Interviewer: What surface does this nanobody cover on its target, an ABM domain-containing protein?

The target sequence is: MITEIATLRIDSAKSAEFEAAVAAAATYFKADAGCHGMSLEKVIEDPGVYNLRVLWETVEAHTVGFRGSDNFQQWRALAGPFFIEPPKVVHCETVGNYF

The starting nanobody is: EVQLAESGGGLVEPGGSLRLSCAASGRIEDFDQLGWGRQAPGKQRELVATILDNGRTLYVDSVKGRFTISRDNAKNTVYLQMNSLKPEDTAVYYCNADSEFSPASAGQSWGQGTQVTVSS

The predicted pose of the binder on its target:
């Protein structure tokens, strides 16, 4: 299991619409066999910025499997119009759970 | 709209190698992900290899260690080196370009495909 962290920048005036679009898109992540979790975090210090956290079996499950699927196209159709710059994406492995 | 043209497919014996090329009509640096997909008879097209804008390459398990994706930005060309080919690799291979950050005209593009046949 690995965690995708996608930093998304949007127009903060559209936060409610964006959050609703991401909520609507969750079904397309849930339908992907390689996806095991999804959450959206709003950055308190910068209200137009969000972190999308997605739990994938592998990096390839995200970048090859999901990105090559119709489910990804549905995600992009819902959320993509809100992005004002390219998402910044990293993939992380857990090195410890401390509490 | 970018146009993608594949070449280098053909008939090869099991264990053999092929190198596919994909010529793009525009700048390949403009996409966050470039890739190769394949469609076997009666199956849906699936991505098998991708190269990200930071240079990272990623593969499905069935081709990992045998296929290598690369790019040459100066030539607007994407490559797939396929080694140790197996009959199950038989498919039409398509070049793919995509971007998640998509102004209305930028999106996913696929080429016309090149046939790869692996048989004895």
């Amino acid at each position: 299991m690995i965690t995708e962290i996608a930093t998304l920048r949007i127009d903060s005036a559209k936060s409610a619409e964006f959050e609703a679009a991401v909520a609507a898109a969750a079904t397309y992540f849930k339908a992907d066999a390689g996806c095991h979790g999804m959450s959206l975090e709003k950055v308190i210090e910068d209200p137009g910025v969000y972190n999308l956290r997605v739990l994938w079996e592998t990096v390839e499950a995200h970048t090859v499997g999901f990105r090559g699927s119709d489910n990804f196209q549905q995600w992009r159709a819902l959320a993509g119009p809100f992005f004002i710059e390219p998402p910044k994406v990293v993939h992380c492995e857990t090195v410890g759970n401390y509490f | 709209e970018v146009q993608l043209a594949e070449s280098g497919g053909g008939l090869v014996e099991p264990g053999g190698s092929l190198r596919l090329s994909c010529a793009a009509s525009g700048r390949i640096e403009d996409f966050d992900q470039l890739g190769w997909g394949r469609q076997a008879p009666g199956k849906q097209r699936e991505l098998v290899a991708t190269i990200l804008d930071n240079g990272r390459t990623l593969y499905v398990d069935s081709v990992k260690g045998r296929f290598t994706i690369s790019r040459d930005n100066a030539k607007n060309t994407v490559y797939l080196q396929m080694n140790s080919l197996k009959p199950e690799d038989t498919a039409v291979y398509y070049c793919n370009a995509d971007s998640e950050f998509s102004p209305a005209s930028a999106g996913q593009s696929w080429g016309q495909g090149t046939q790869v046949t692996v048989s004895s």

Designer: It covers a largely helical stretch from target Val59 to Arg76 and a loop from Phe83 to Pro87. CDR2 and the framework meet the early part of that stretch, CDR1 meets Arg67, and CDR3 reaches across to the loop. Numbering is sequential along each chain, not an antibody scheme. The complexes are computed models, and every binding outcome is a prediction rather than a measurement.

Interviewer: In the binder's CDR2, Leu58 rests against target Val59, Glu60 and Thr63. What does L58Y do?

Designer: It is predicted to strengthen binding greatly, and this mutant becomes the parent sequence, on which further mutations are made. Tyr58 touches the same residues, and its broad ring probably covers them more fully. Elsewhere, binder Asp98 loses its salt bridge to target Arg67.

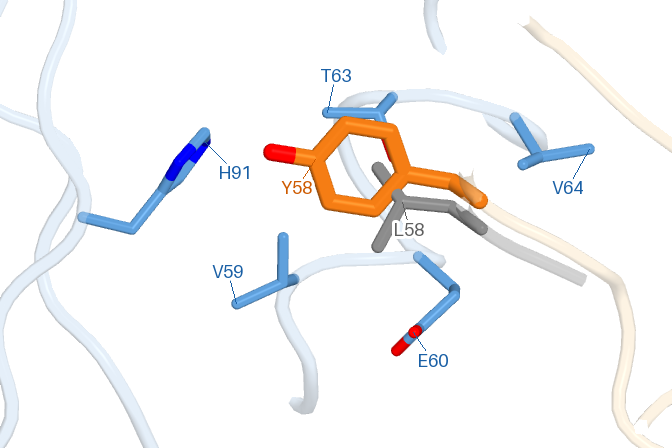
L58Y, with the old side chain gray, the new one orange, and target Val59, Glu60 and Thr63 blue. Throughout, dashed lines are the polar contacts of just the one model drawn; some don't hold up in repeat predictions, and the text doesn't count them.

Interviewer: And if Y58N replaces the ring on that patch with a small amide?

Designer: Predicted binding is sharply reduced. Asn58 touches target Glu60 and hydrogen-bonds to Thr63, but no longer reaches Val59. The polar bond apparently cannot repay the lost packing.

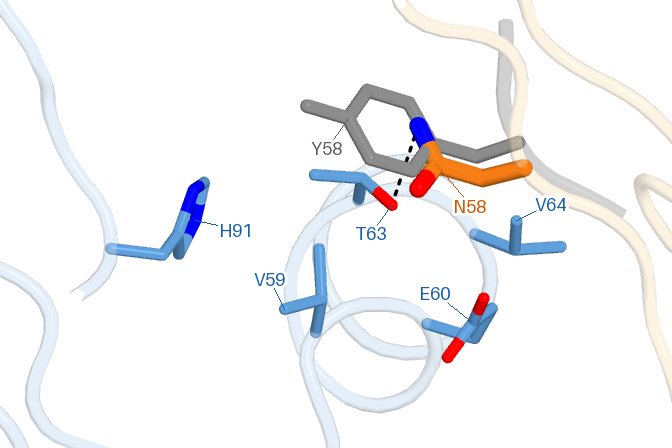
Y58N beside target Val59, Glu60 and Thr63.

Interviewer: Ser99 in CDR3 hydrogen-bonds through its backbone to target Arg76. How does S99Y fare?

Designer: The modelled interface deteriorates badly. That bond survives, and binder Asp98 and Ala104 gain links to target Arg67 and Arg76, respectively. However, Asp98 loses target Gln73, while binder Glu100 loses Trp75 and Phe83, suggesting that the bulky ring unsettles its neighbours.

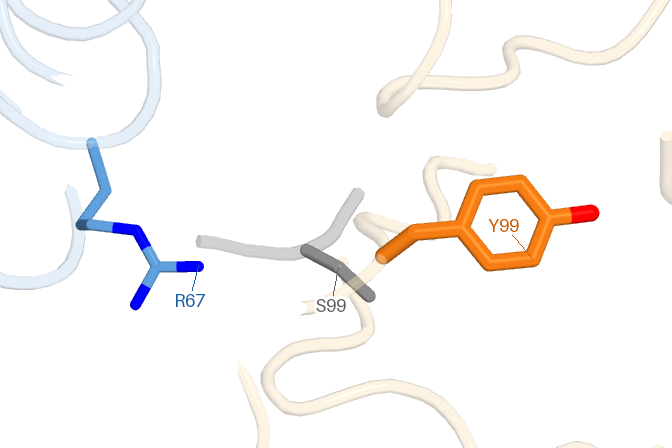
S99Y shown with target Arg67.

Interviewer: Binder Phe101 lies along the target loop, touching Phe83, Ile84, Glu85 and Pro86. What about F101Y?

Designer: This mutation is predicted to weaken binding considerably. Tyr101 keeps those contacts and adds a hydrogen bond to the Ile84 backbone. Binder Asp98 regains target Arg67, but Asp98 and Gln108 both lose target Gln73, and binder Glu100 leaves Phe83. Accommodating the hydroxyl may shift CDR3.

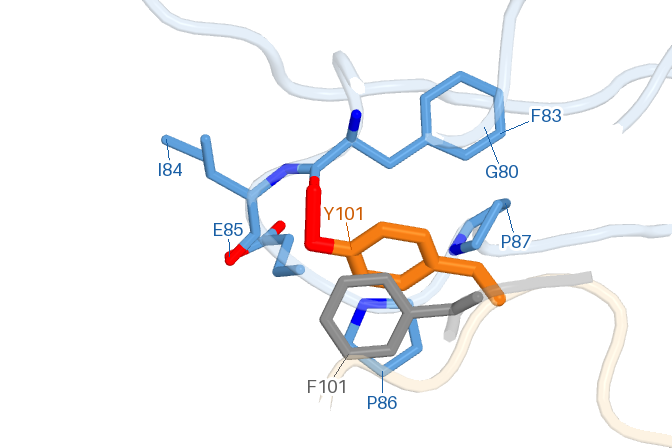
F101Y against the target loop from Phe83 to Pro87.

Interviewer: Next door, binder Glu100 contacts target Phe72, Phe83 and Pro87 and hydrogen-bonds to Trp75. What happens with E100S?

Designer: Predicted binding is greatly reduced, and the mutant has no reliable placement on the target. Serine is probably too short to lie among those rings and reach Trp75.

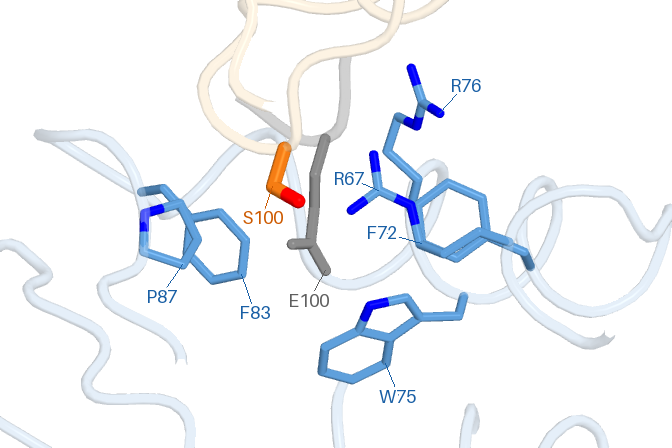
E100S among target Phe72, Trp75, Phe83 and Pro87.

Interviewer: In CDR1, Gln33 leans on target Arg67. What comes of Q33Y?

Designer: The modelled interface deteriorates severely. Tyr33 still touches Arg67, but binder Asp32 loses its salt bridge to that arginine, and binder Glu100 loses target Pro87. The ring may crowd this site.

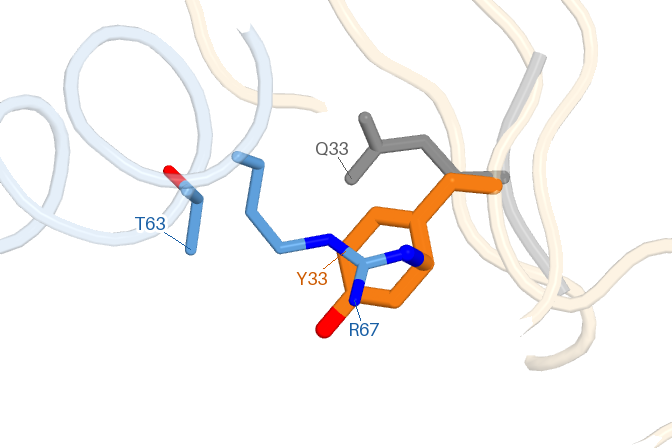
Q33Y beside target Thr63 and Arg67.

Interviewer: What if the Asp32 side of that salt bridge with target Arg67 is changed, through D32F?

Designer: That is predicted to weaken binding greatly, and no convincing bound arrangement emerges. Phenylalanine cannot pair with arginine's positive charge, which is the likely cost.

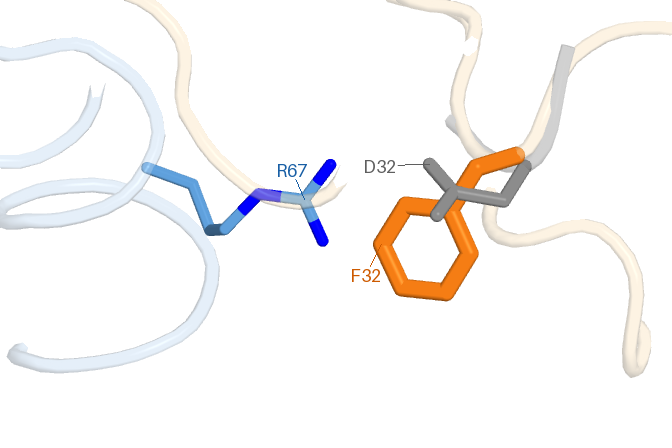
D32F laid onto the parent sequence's pose, near target Arg67.

Interviewer: Back to binder Glu100, set among target Phe72, Trp75, Phe83 and Pro87. How does E100Y do?

Designer: Predicted binding is reduced. Tyr100 keeps both the packing and the hydrogen bond to Trp75, while binder Asp98 trades its bond to target Gln73 for a salt bridge with Arg67. These contacts don't clearly explain the decline.

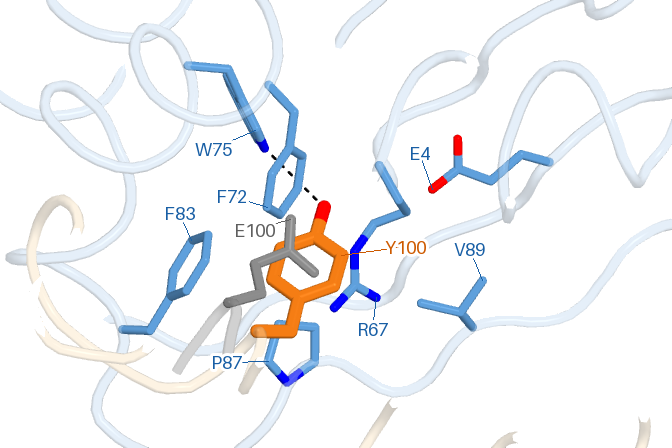
E100Y among target Phe72, Trp75, Phe83 and Pro87.

Interviewer: What about Q33F, where the binder's glutamine meets target Arg67?

Designer: There is a large reduction in predicted binding. Phe33 still lies against Arg67, so the contacts offer no explanation. With tyrosine also faring poorly, an aromatic ring may simply be too bulky here.

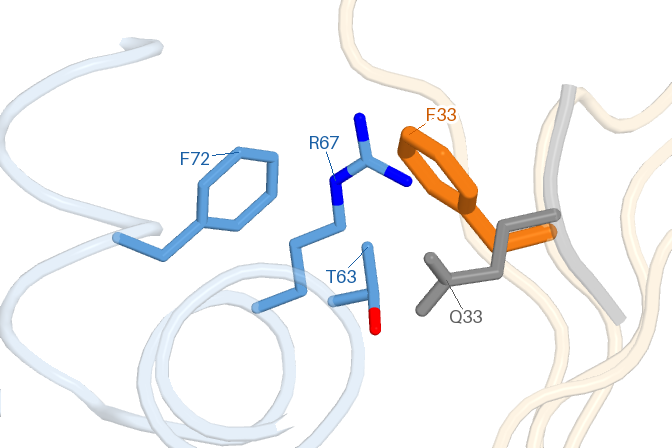
Q33F near target Thr63, Arg67 and Phe72.

Interviewer: Q33D swaps that same glutamine for a negative charge beside target Arg67. What follows?

Designer: The modelled interface deteriorates sharply, leaving the binder's position uncertain. Aspartate may be too short to pack well, or its charge may sit poorly next to binder Asp32.

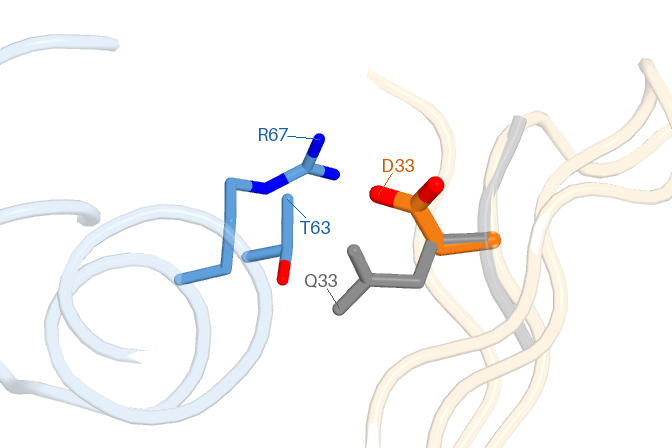
Q33D laid onto the parent sequence's pose, with target Thr63 and Arg67.

Interviewer: Gly107 in CDR3 only grazes target Arg76. What does G107F change?

Designer: Predicted binding is essentially unchanged, so the parent sequence keeps glycine. Phe107 does settle against Arg76, while binder Val60 loses contact with target Val64. An added contact need not bring a net gain.

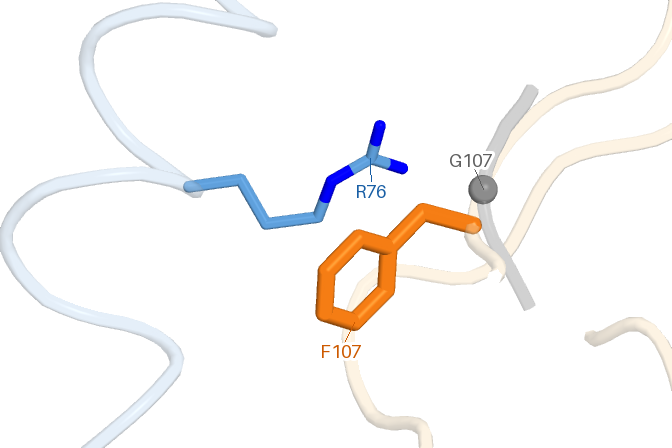
G107F beside target Arg76.

Interviewer: And F101L, replacing the binder ring that runs along target Phe83 to Pro86?

Designer: It is predicted to weaken binding substantially, with no dependable pose. Leucine is hydrophobic too, so the target loop seems to favor phenylalanine's particular size and flat shape.

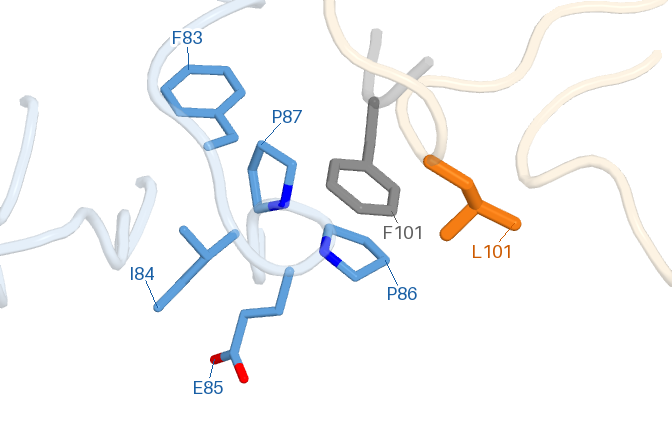
F101L along target Phe83 to Pro87.

Interviewer: Binder Asp32 pairs with target Arg67. How does the D32V mutant compare?

Designer: Its predicted binding is much reduced, and how it would dock is unclear. A small and a large hydrophobic residue both fare badly here, which points to the missing charge.

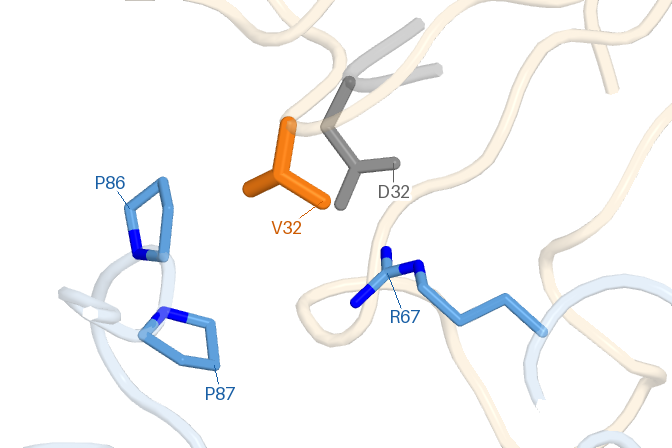
D32V with target Arg67, Pro86 and Pro87.

Interviewer: What does G107I do at the binder glycine that skims target Arg76?

Designer: It leaves predicted binding about level and isn't kept. Ile107 makes no consistent contact with the target, suggesting that this position is peripheral.

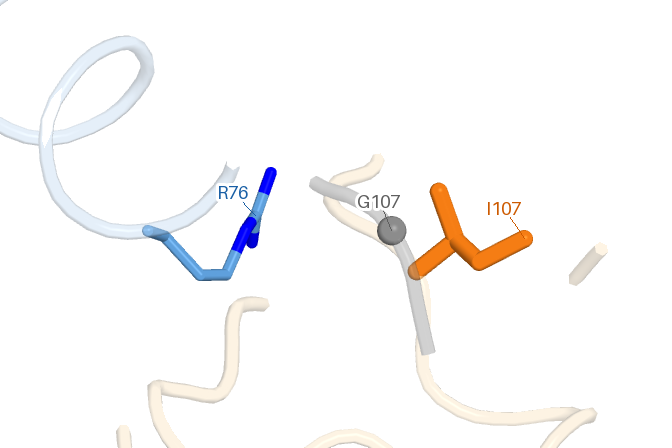
G107I near target Arg76.

Interviewer: Binder Tyr58 covers target Val59, Glu60 and Thr63. What is the effect of Y58S?

Designer: The modelled interface deteriorates. Ser58 touches Glu60 and hydrogen-bonds to Thr63 but gives up Val59. Binder Arg56 picks up that valine, perhaps compensating in part, while binder Val60 loses target Val64.

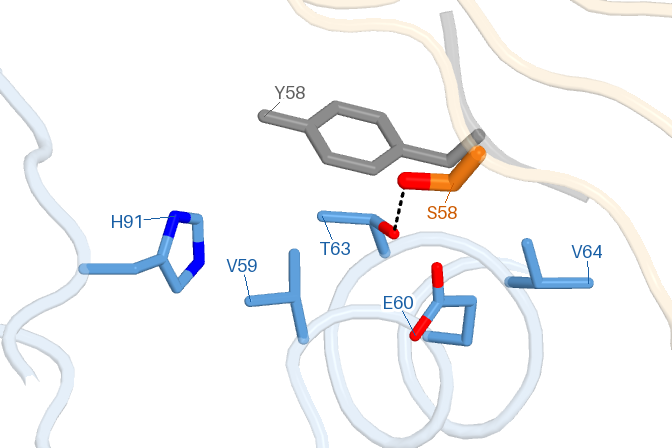
Y58S beside target Val59, Glu60, Thr63 and Val64.

Interviewer: Thr50 in CDR2 sits against target Val64. What about T50L?

Designer: Predicted binding is heavily reduced, and the complex cannot be placed with confidence. There may be too little room for leucine, though one substitution cannot separate size from the loss of the hydroxyl.

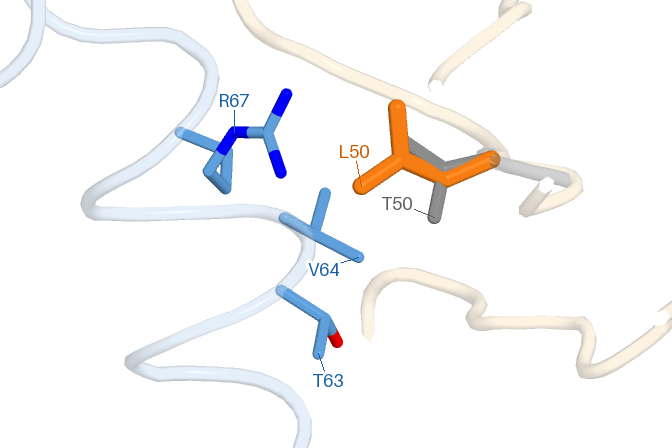
T50L laid onto the parent sequence's pose, with target Thr63, Val64 and Arg67.

Interviewer: The binder's Tyr59 just brushes target Glu60 and Val64. How does Y59F turn out?

Designer: Predicted binding stays about the same, and tyrosine is retained. Phe59 is equally marginal to the interface, so the hydroxyl seems to matter little.

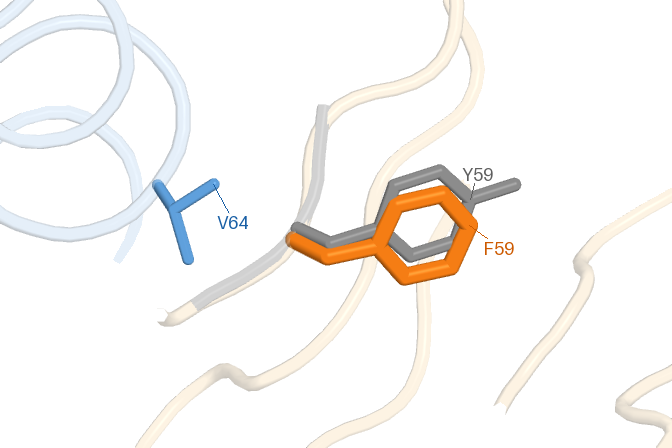
Y59F near target Val64.

Interviewer: What happens when Q33L replaces the binder glutamine lying against target Arg67?

Designer: Predicted binding is improved, and this mutant becomes the parent sequence. Leu33 still rests on Arg67, and binder Thr50 gains a hydrogen bond to the backbone of target Thr63. Leucine plausibly suits the hydrocarbon part of the arginine without a ring's bulk or aspartate's charge.

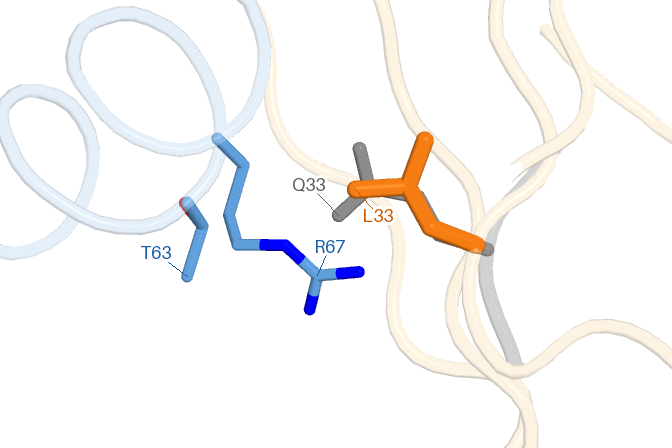
Q33L beside target Thr63 and Arg67.

Interviewer: With Leu33 in place, what does Y58T do to the binder's hold on target Val59, Glu60 and Thr63?

Designer: The mutation is predicted to weaken binding greatly. Thr58 touches target Glu60 and Val64 and hydrogen-bonds to Thr63, while binder Thr50 loses its new bond. Like asparagine and serine, threonine misses Val59, probably for lack of reach.

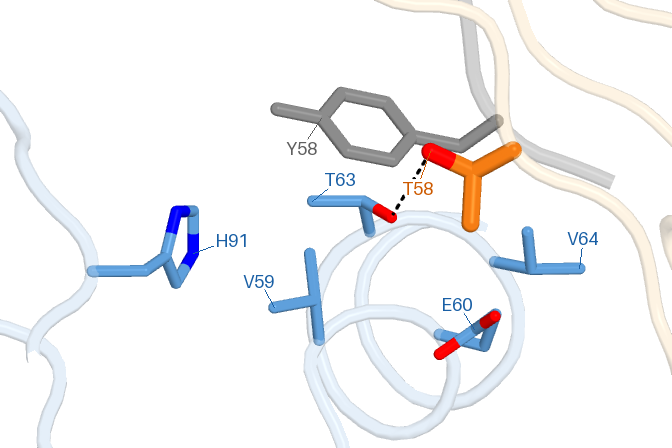
Y58T beside target Val59, Glu60, Thr63 and Val64.

Interviewer: Which design comes out best overall?

Designer: The one carrying L58Y and Q33L. Its predicted binding is greatly improved over the start, and its interface is modelled with confidence.

Its sequence is: EVQLAESGGGLVEPGGSLRLSCAASGRIEDFDLLGWGRQAPGKQRELVATILDNGRTYYVDSVKGRFTISRDNAKNTVYLQMNSLKPEDTAVYYCNADSEFSPASAGQSWGQGTQVTVSS

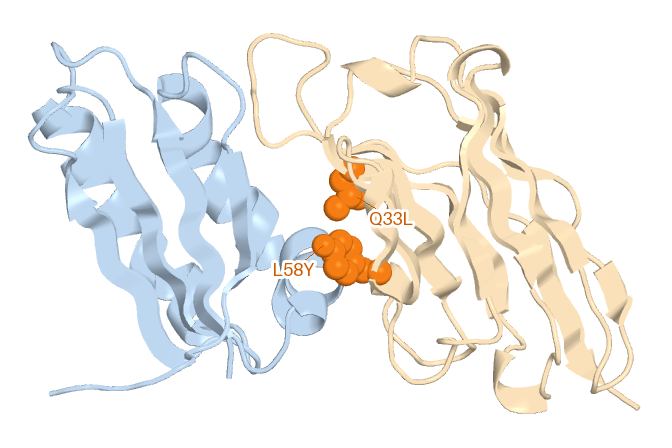
The whole final complex, with the target pale blue, the binder pale orange, and binder Leu33 and Tyr58 as orange spheres.

Interviewer: So what does this target want from a binder?

Designer: The predictions favor a broad aromatic side chain at binder position 58, covering target Val59, Glu60 and Thr63, with a compact Thr50 against Val64. At target Arg67, they favor a negative charge at binder position 32 and a medium-sized aliphatic residue at 33. In CDR3, they prefer Glu100 reaching between the target's rings to Trp75, and Phe101 lying along the loop. The binder also has salt bridges from Lys64 to target Glu60 and from Asp98 to target Arg76, though no mutant tests them.

The models disfavor short polar residues at binder position 58, aromatic rings or aspartate at 33, hydrophobic replacements at 32, and added bulk at 50 or 99. Serine and tyrosine both fall short at 100, and even close relatives of phenylalanine are costly at 101. The mutations tried at 59 and 107, on the fringe, make little difference to predicted binding.